# Mutating a minibinder against a Solibacillus S-layer homology protein

The target is an S-layer homology domain-containing protein from Solibacillus sp.

Target sequence: MQRANVIHGSDGYFNPEGTLTRGQFAKILSLTMGIEAKGSATFQDVKSDYWAAGYISALADCNIVGGDRGNYKPNAPVTRAQFVAMLKRALHQ

Starting minibinder: MSALEKLKKVAKAIAATLPSNFGDIAKEILKFMEGGGSTEEILDFLDKLLERERRKRKRKRKGKREEPEPDNDDEEEEEERRRRRRRRREEQ

Modelled complex:
């Protein structure tokens, strides 16, 4: 009934090594590419005080990320396809 | 620093930090980029890699309508190109 999205991990919702969220990836991508974490783009599910909000917004201003219908899903795991697509966008400029 | 060098750094950071199955695709990309390919060659490689990954994963979707995912390029175009590739395999 209730999904356990806390650190209790009742549904395997723990953070083992090898798990990367879309928010964490945004930080890595933004920092590594030297993109200043000052973007104007916003997402409905990314609060302004979310620790990666600046990275996410900056990538969105560069058209590297676009989310889906205004949602970025910062806590979702990055898929291989998403990883490749975002790299492709970043390289394309 | 060029976008290519920045992306090599991203792939390197991911591969070094996440040695899981996700890290493996990062290593594959990094190995290709270290081969000295041009930006165009790398973009073509990324397109092929994305297409291959989506084809292998689409089996679990079981014929669902193409559904947009955040930051996932051209699933429908990718699927159409796979259909053309299947036809060409019969040409052999």
């Amino acid at each position: 009934m209730q999904r356990a999205n806390v650190i209790h991990g009742s549904d395997g919702y723990f953070n083992p090594e090898g798990t990367l969220t879309r928010g964490q990836f945004a930080k890595i991508l933004s920092l590594t590419m030297g993109i200043e974490a000052k973007g104007s783009a916003t997402f409905q599910d990314v609060k302004s005080d979310y620790w990666a909000a600046g990275y996410i917004s900056a990538l969105a201003d560069c058209n590297i990320v676009g989310g889906d219908r205004g949602n970025y899903k910062p806590n979702a795991p990055v898929t291989r396809a998403q990883f490749v697509a975002m790299l492709k966008r970043a390289l394309h400029q | 620093m060029s976008a290519l060098e920045k992306l090599k750094k991203v792939a390197k950071a991911i591969a070094a930090t996440l040695p899981s199955n996700f890290g493996d695709i990062a290593k594959e990309i990094l190995k290709f980029m270290e081969g000295g390919g041009s930006t165009e060659e790398i973009l073509d490689f990324l397109d092929k890699l994305l297409e291959r990954e989506r084809r292998k994963r689409k089996r679990k979707r079981k014929g669902k309508r193409e559904e947009p995912e955040p930051d996932n390029d051209d699933e429908e175009e990718e699927e159409e190109r796979r259909r053309r590739r299947r036809r060409r395999r019969e040409e052999q």

All structures here are computed, and every binding outcome is inferred from them rather than measured.

## L46R/L50V

Q: What is the predicted effect of L46R/L50V on binding, with the starting design as the baseline?

A: Strongly negative. In the baseline's third helix, L46 rests against target V84 and K88, and L50 against target A81, V84 and A85. The mutant cannot be placed reliably on the target. A new charge and a shorter side chain probably suit this largely nonpolar patch poorly, though either could be responsible.

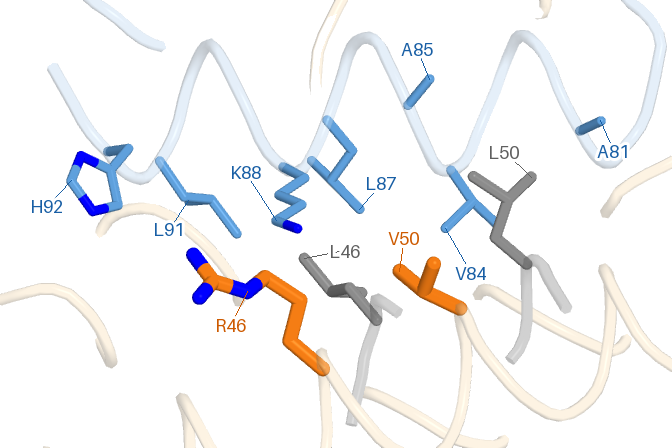
L46R/L50V near target A81, V84, A85 and K88, with old side chains gray, new ones orange and target residues blue. Throughout, dashed lines are the polar contacts of just the one model drawn; the text follows the consensus of the predictions, so the two can differ.

## D71T

Q: Is D71T predicted to improve on the baseline?

A: No, it is roughly equal. Binder loop residue D71 forms salt bridges with target R22 and R89 and a hydrogen bond to the target's G66 backbone. Threonine makes no lasting contact, so these interactions seem to contribute little.

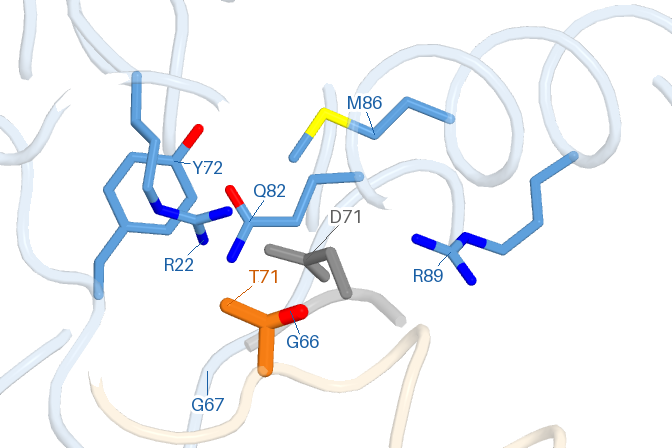
D71T with target R22, G66, M86 and R89.

## L18S

Q: Would L18S likely compromise the binder's hold?

A: Unlikely; the hold is predicted to tighten, and this mutant becomes the baseline. Serine gives up the loop leucine's contacts with target G18 and L20. However, binder P19 now meets target T19 and L20, and binder S20 forms a backbone-to-backbone hydrogen bond with target G18. The smaller residue may let its neighbours settle closer.

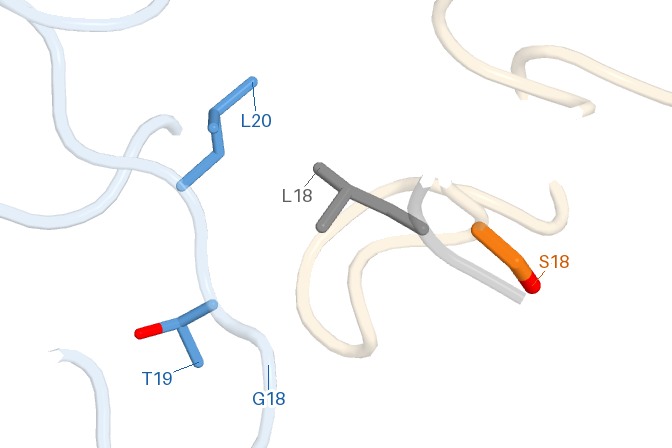
L18S beside target G18, T19 and L20.

## F22L/D73E

Q: Does binding survive F22L/D73E intact?

A: Yes, and it is predicted to improve, so both mutations are carried forward. Binder loop residue 22 stays against target L20, V78, R80 and F83 but no longer reaches target F25. Binder E73 keeps the aspartate's salt bridge with target R89. Leucine may fit the hydrophobic site more comfortably, but neither mutation is tested alone.

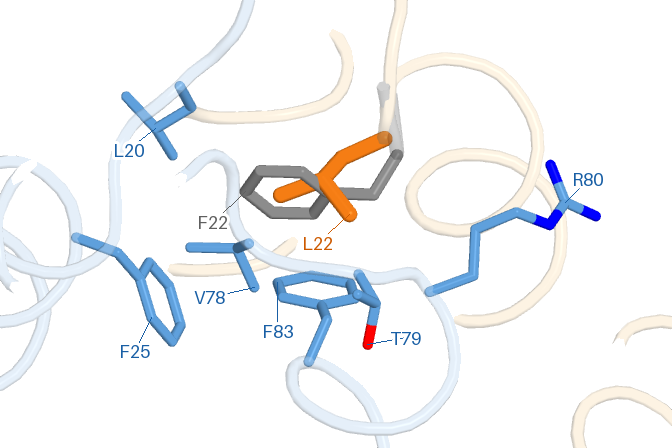
F22L among target L20, F25, V78, R80 and F83.

## K6R/D71N

Q: How does K6R/D71N stack up against the baseline?

A: Ahead on predicted binding, making it the new baseline. In the binder's first helix, residue 6 still touches target M33, while its hydrogen bond moves from that residue's backbone to that of target T32. Binder N71 loses the aspartate's salt bridges and only grazes target D68. The contacts do not clearly explain the gain or show which mutation supplies it.

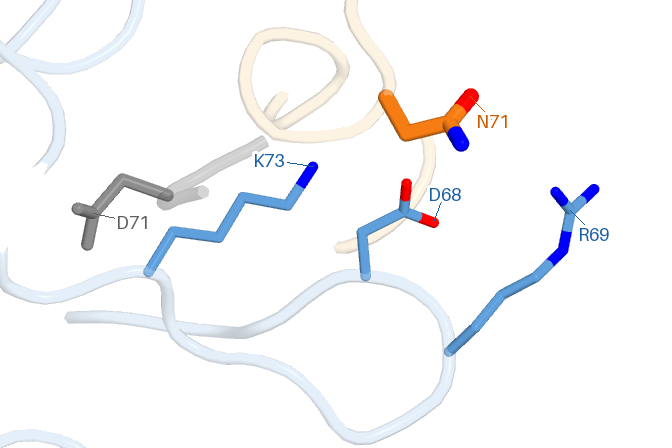
D71N near target D68, R69 and K73, with the old binder overlaid on the new pose.

## L43E

Q: What is the computed effect of L43E on binding?

A: Negative. From the binder's third helix, L43 lies against target K88, L91 and H92. Glutamate gains a hydrogen bond to that histidine but loses target L91, as does binder L4. The polar bond probably fails to repay the lost hydrophobic packing.

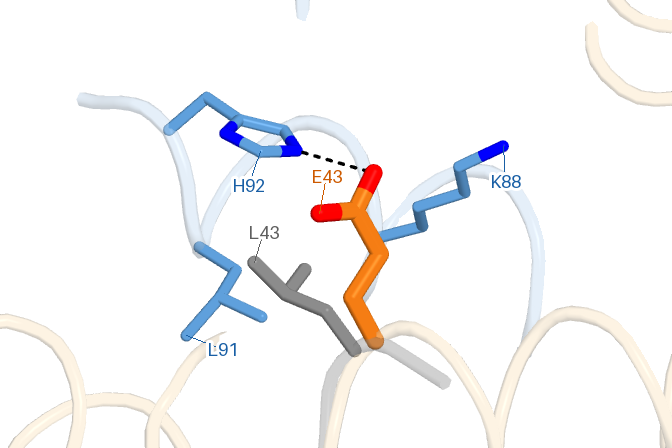
L43E beside target K88, L91 and H92.

## R6E/E53Y

Q: Is R6E/E53Y predicted to be an improvement?

A: No, a large step backward. Binder E6 loses the hydrogen bond to target T32. In the binder's third helix, Y53 still touches target R80 and A81 but cannot form the glutamate's salt bridge with that arginine. Either loss could matter.

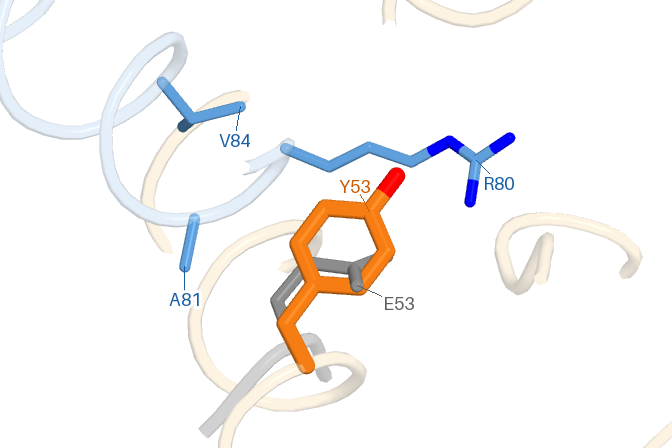
E53Y near target R80, A81 and V84.

## N72K

Q: Would N72K be likely to loosen the binder's grip?

A: Unlikely; the predicted grip stays about the same, although the pose shifts. Binder loop residue N72 only brushes target D68 and Q82, and lysine finds no stable partner, so there seems little to lose.

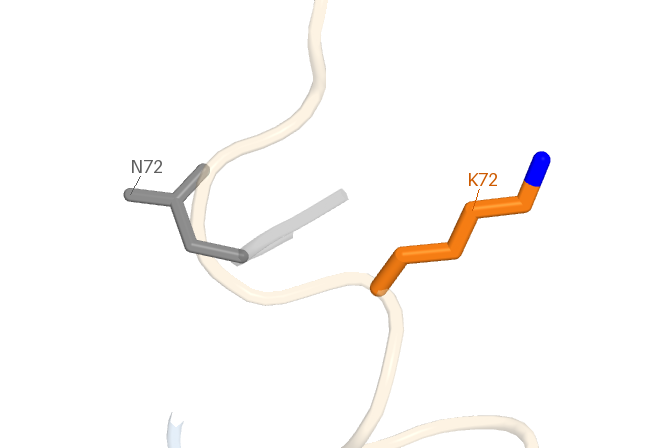
N72K with the old binder overlaid on the new pose and no target residue close enough to draw.

## A13I/L43E

Q: Does binding come through A13I/L43E intact?

A: Yes, it is predicted to be about level, and the baseline stands. Binder E43 again lacks contact with target L91. In the binder's first helix, I13 reaches target Y13 and I28, where alanine has no consistent contact. Since L43E alone does worse, this added hydrophobic packing plausibly offsets its cost.

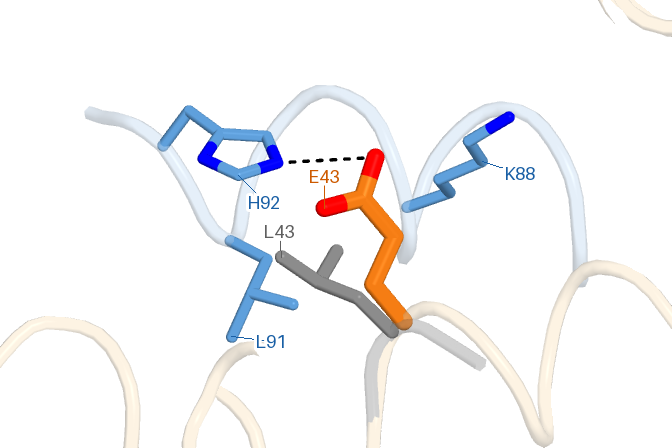
L43E with target K88, L91 and H92.

## R6A/E53I

Q: How does R6A/E53I compare with the baseline on predicted binding?

A: Far behind it. Binder A6 touches target T32 and M33 without the arginine's hydrogen bond, and binder I53 touches target R80 and A81 without a salt bridge. Nonpolar contact appears a poor substitute at one or both sites.

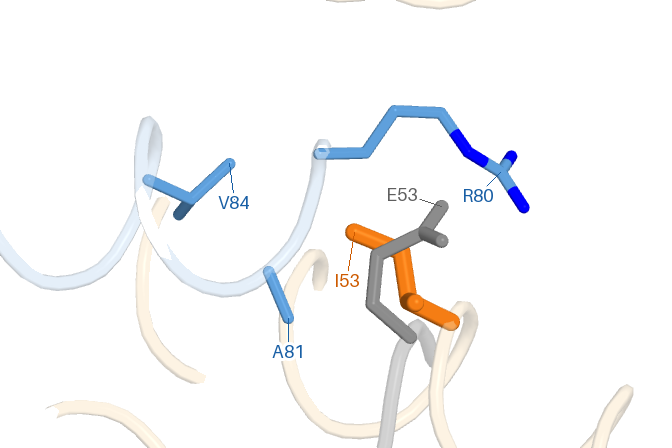
E53I near target R80, A81 and V84.

## R89A

Q: What is the expected effect of R89A on binding?

A: Neutral. This position lies in the binder's fourth helix, where neither arginine nor alanine keeps contact with the target.

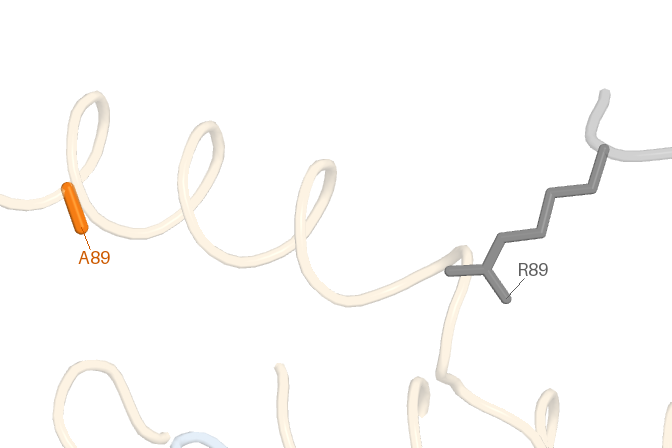
R89A with the old binder overlaid on the new pose and no target residue near enough to show.

## V10Q/N72W

Q: Do the predictions put V10Q/N72W above the baseline?

A: No, it is a step backward. In the binder's first helix, V10 nestles against target F25, L29 and T32. Glutamine hydrogen-bonds to that threonine but loses the phenylalanine, and binder R6 loses its own hydrogen bond. Binder W72 spreads over target R22, G67, D68, Y72 and K73. A polar residue in a hydrophobic site may outweigh that added contact, though the effects are not separated.

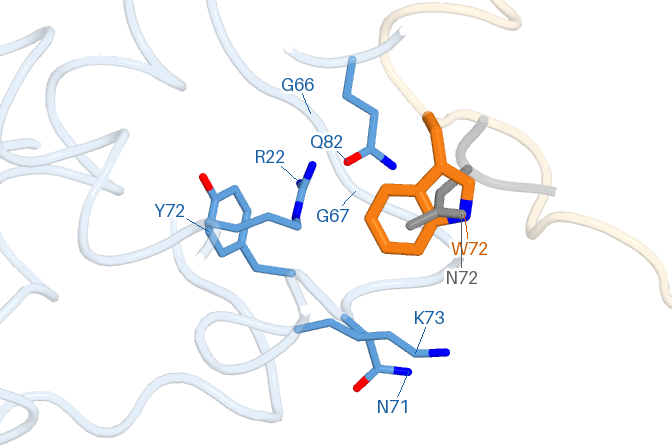
N72W near target R22, G67, Y72 and K73, with the old binder overlaid on the new pose.

## A3E

Q: Is A3E likely to weaken the binder's hold?

A: No, the modelled hold is much the same. Near the start of the binder's first helix, alanine just skims target M33 and L91, whereas glutamate leans on target Q93. This edge position seems to tolerate a charge.

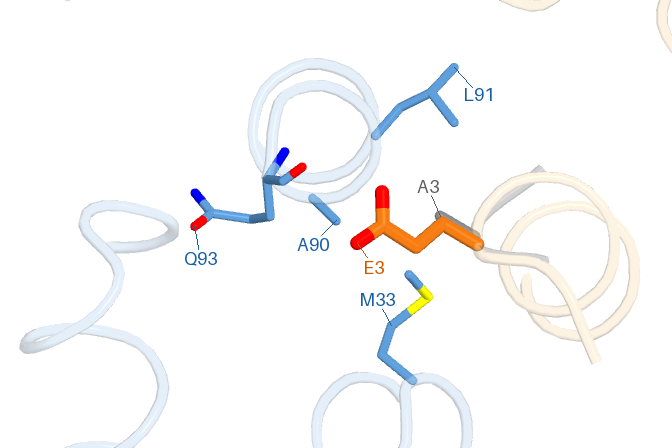
A3E near target M33, L91 and Q93.

## I14V/R57V

Q: Does predicted binding survive I14V/R57V intact?

A: No, it weakens. In the binder's first helix, V14 keeps target F25 and F83 but trades target I28 for L20. The contacts that binder P19 and S20 gained with L18S also disappear. Binder residue 57, in the third helix, engages nothing steadily either way, so the shorter residue 14 is the likelier, though unproven, cause.

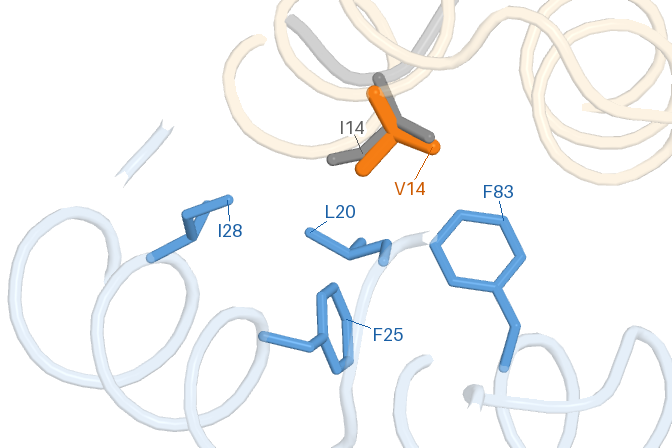
I14V among target L20, F25, I28 and F83.

## N72R/E73V

Q: How does N72R/E73V stack up against the baseline?

A: Roughly level on predicted binding. Binder residue 72 loses its faint contacts, and its loop neighbour 73 swaps a light touch on target Q82 for one on target R89. Neither seems to bear much load.

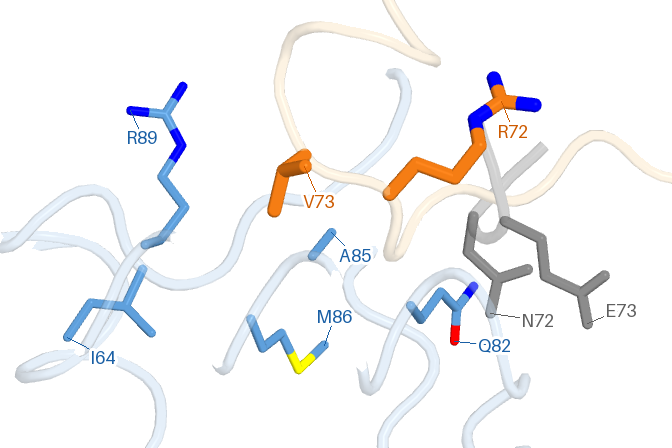
N72R/E73V near target Q82, M86 and R89, with the old binder overlaid on the new pose.

## P19S/E73I

Q: What is the modelled effect of P19S/E73I on binding?

A: Negative. Binder S19 loses the proline's packing against target T19 and L20, and binder N21 loses its hydrogen bond to the target's L20 backbone. Binder I73 gains target G67, D68 and K73. The rigid proline may help hold its loop in place, though its removal is not tested alone.

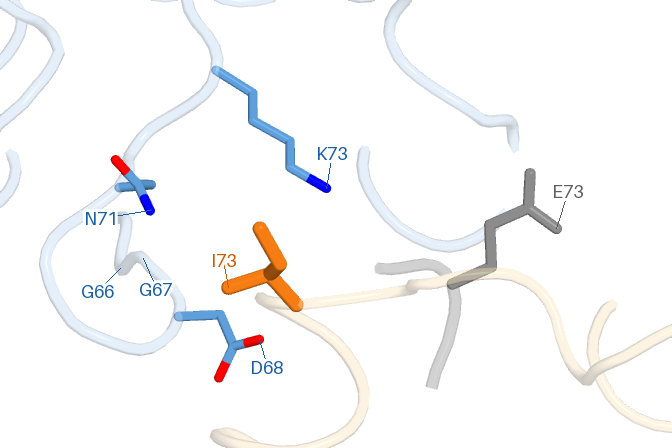
E73I near target G67, D68 and K73, with the old binder overlaid on the new pose.

## R6Q/E53D

Q: Is R6Q/E53D expected to improve on the baseline?

A: No, it is a large step backward. Binder Q6 hydrogen-bonds to the backbone of target M33 instead of T32. Binder D53 keeps the salt bridge with target R80 but no longer packs against it or target A81, and the pose shifts. Retaining the charge does not rescue this pair, so side-chain length may matter at either position.

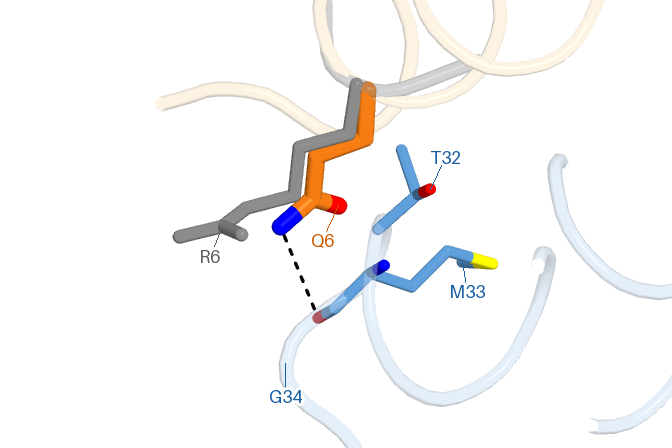
R6Q beside target T32, M33 and G34.

## The best design and what the target wants

The best design carries K6R/L18S/F22L/D71N/D73E. It is predicted to bind far better than the start, with a confidently modelled interface.

Final sequence: MSALERLKKVAKAIAATSPSNLGDIAKEILKFMEGGGSTEEILDFLDKLLERERRKRKRKRKGKREEPEPNNEDEEEEEERRRRRRRRREEQ

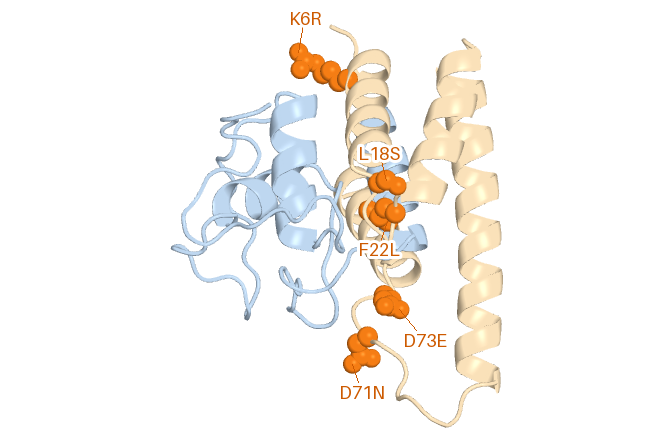
The final complex, with the target pale blue, the binder pale orange and side chains that differ from the start as orange spheres.

The predictions favor a hydrophobic helical face. Binder V10 and I14 cover the patch around target F25, while binder L7, I25, I29, L43, L46 and L50 line the target helix bearing F83, V84, L87 and L91. Isoleucine at binder position 13 may extend this face.

In the binder's first loop, they favor a small serine at 18, with P19 and L22 packing against the target and S20 and N21 hydrogen-bonding to its backbone. They also favor keeping the long, charged binder residues R6 and E53, facing target T32 and R80 respectively. Every joint replacement does far worse, though their separate contributions are unknown.

The predictions argue against putting polar or shorter side chains into the hydrophobic face, even when a hydrogen bond is gained. They give little reason to chase contacts at binder positions 71 to 73, where salt bridges appear dispensable and no mutant with added packing comes out ahead.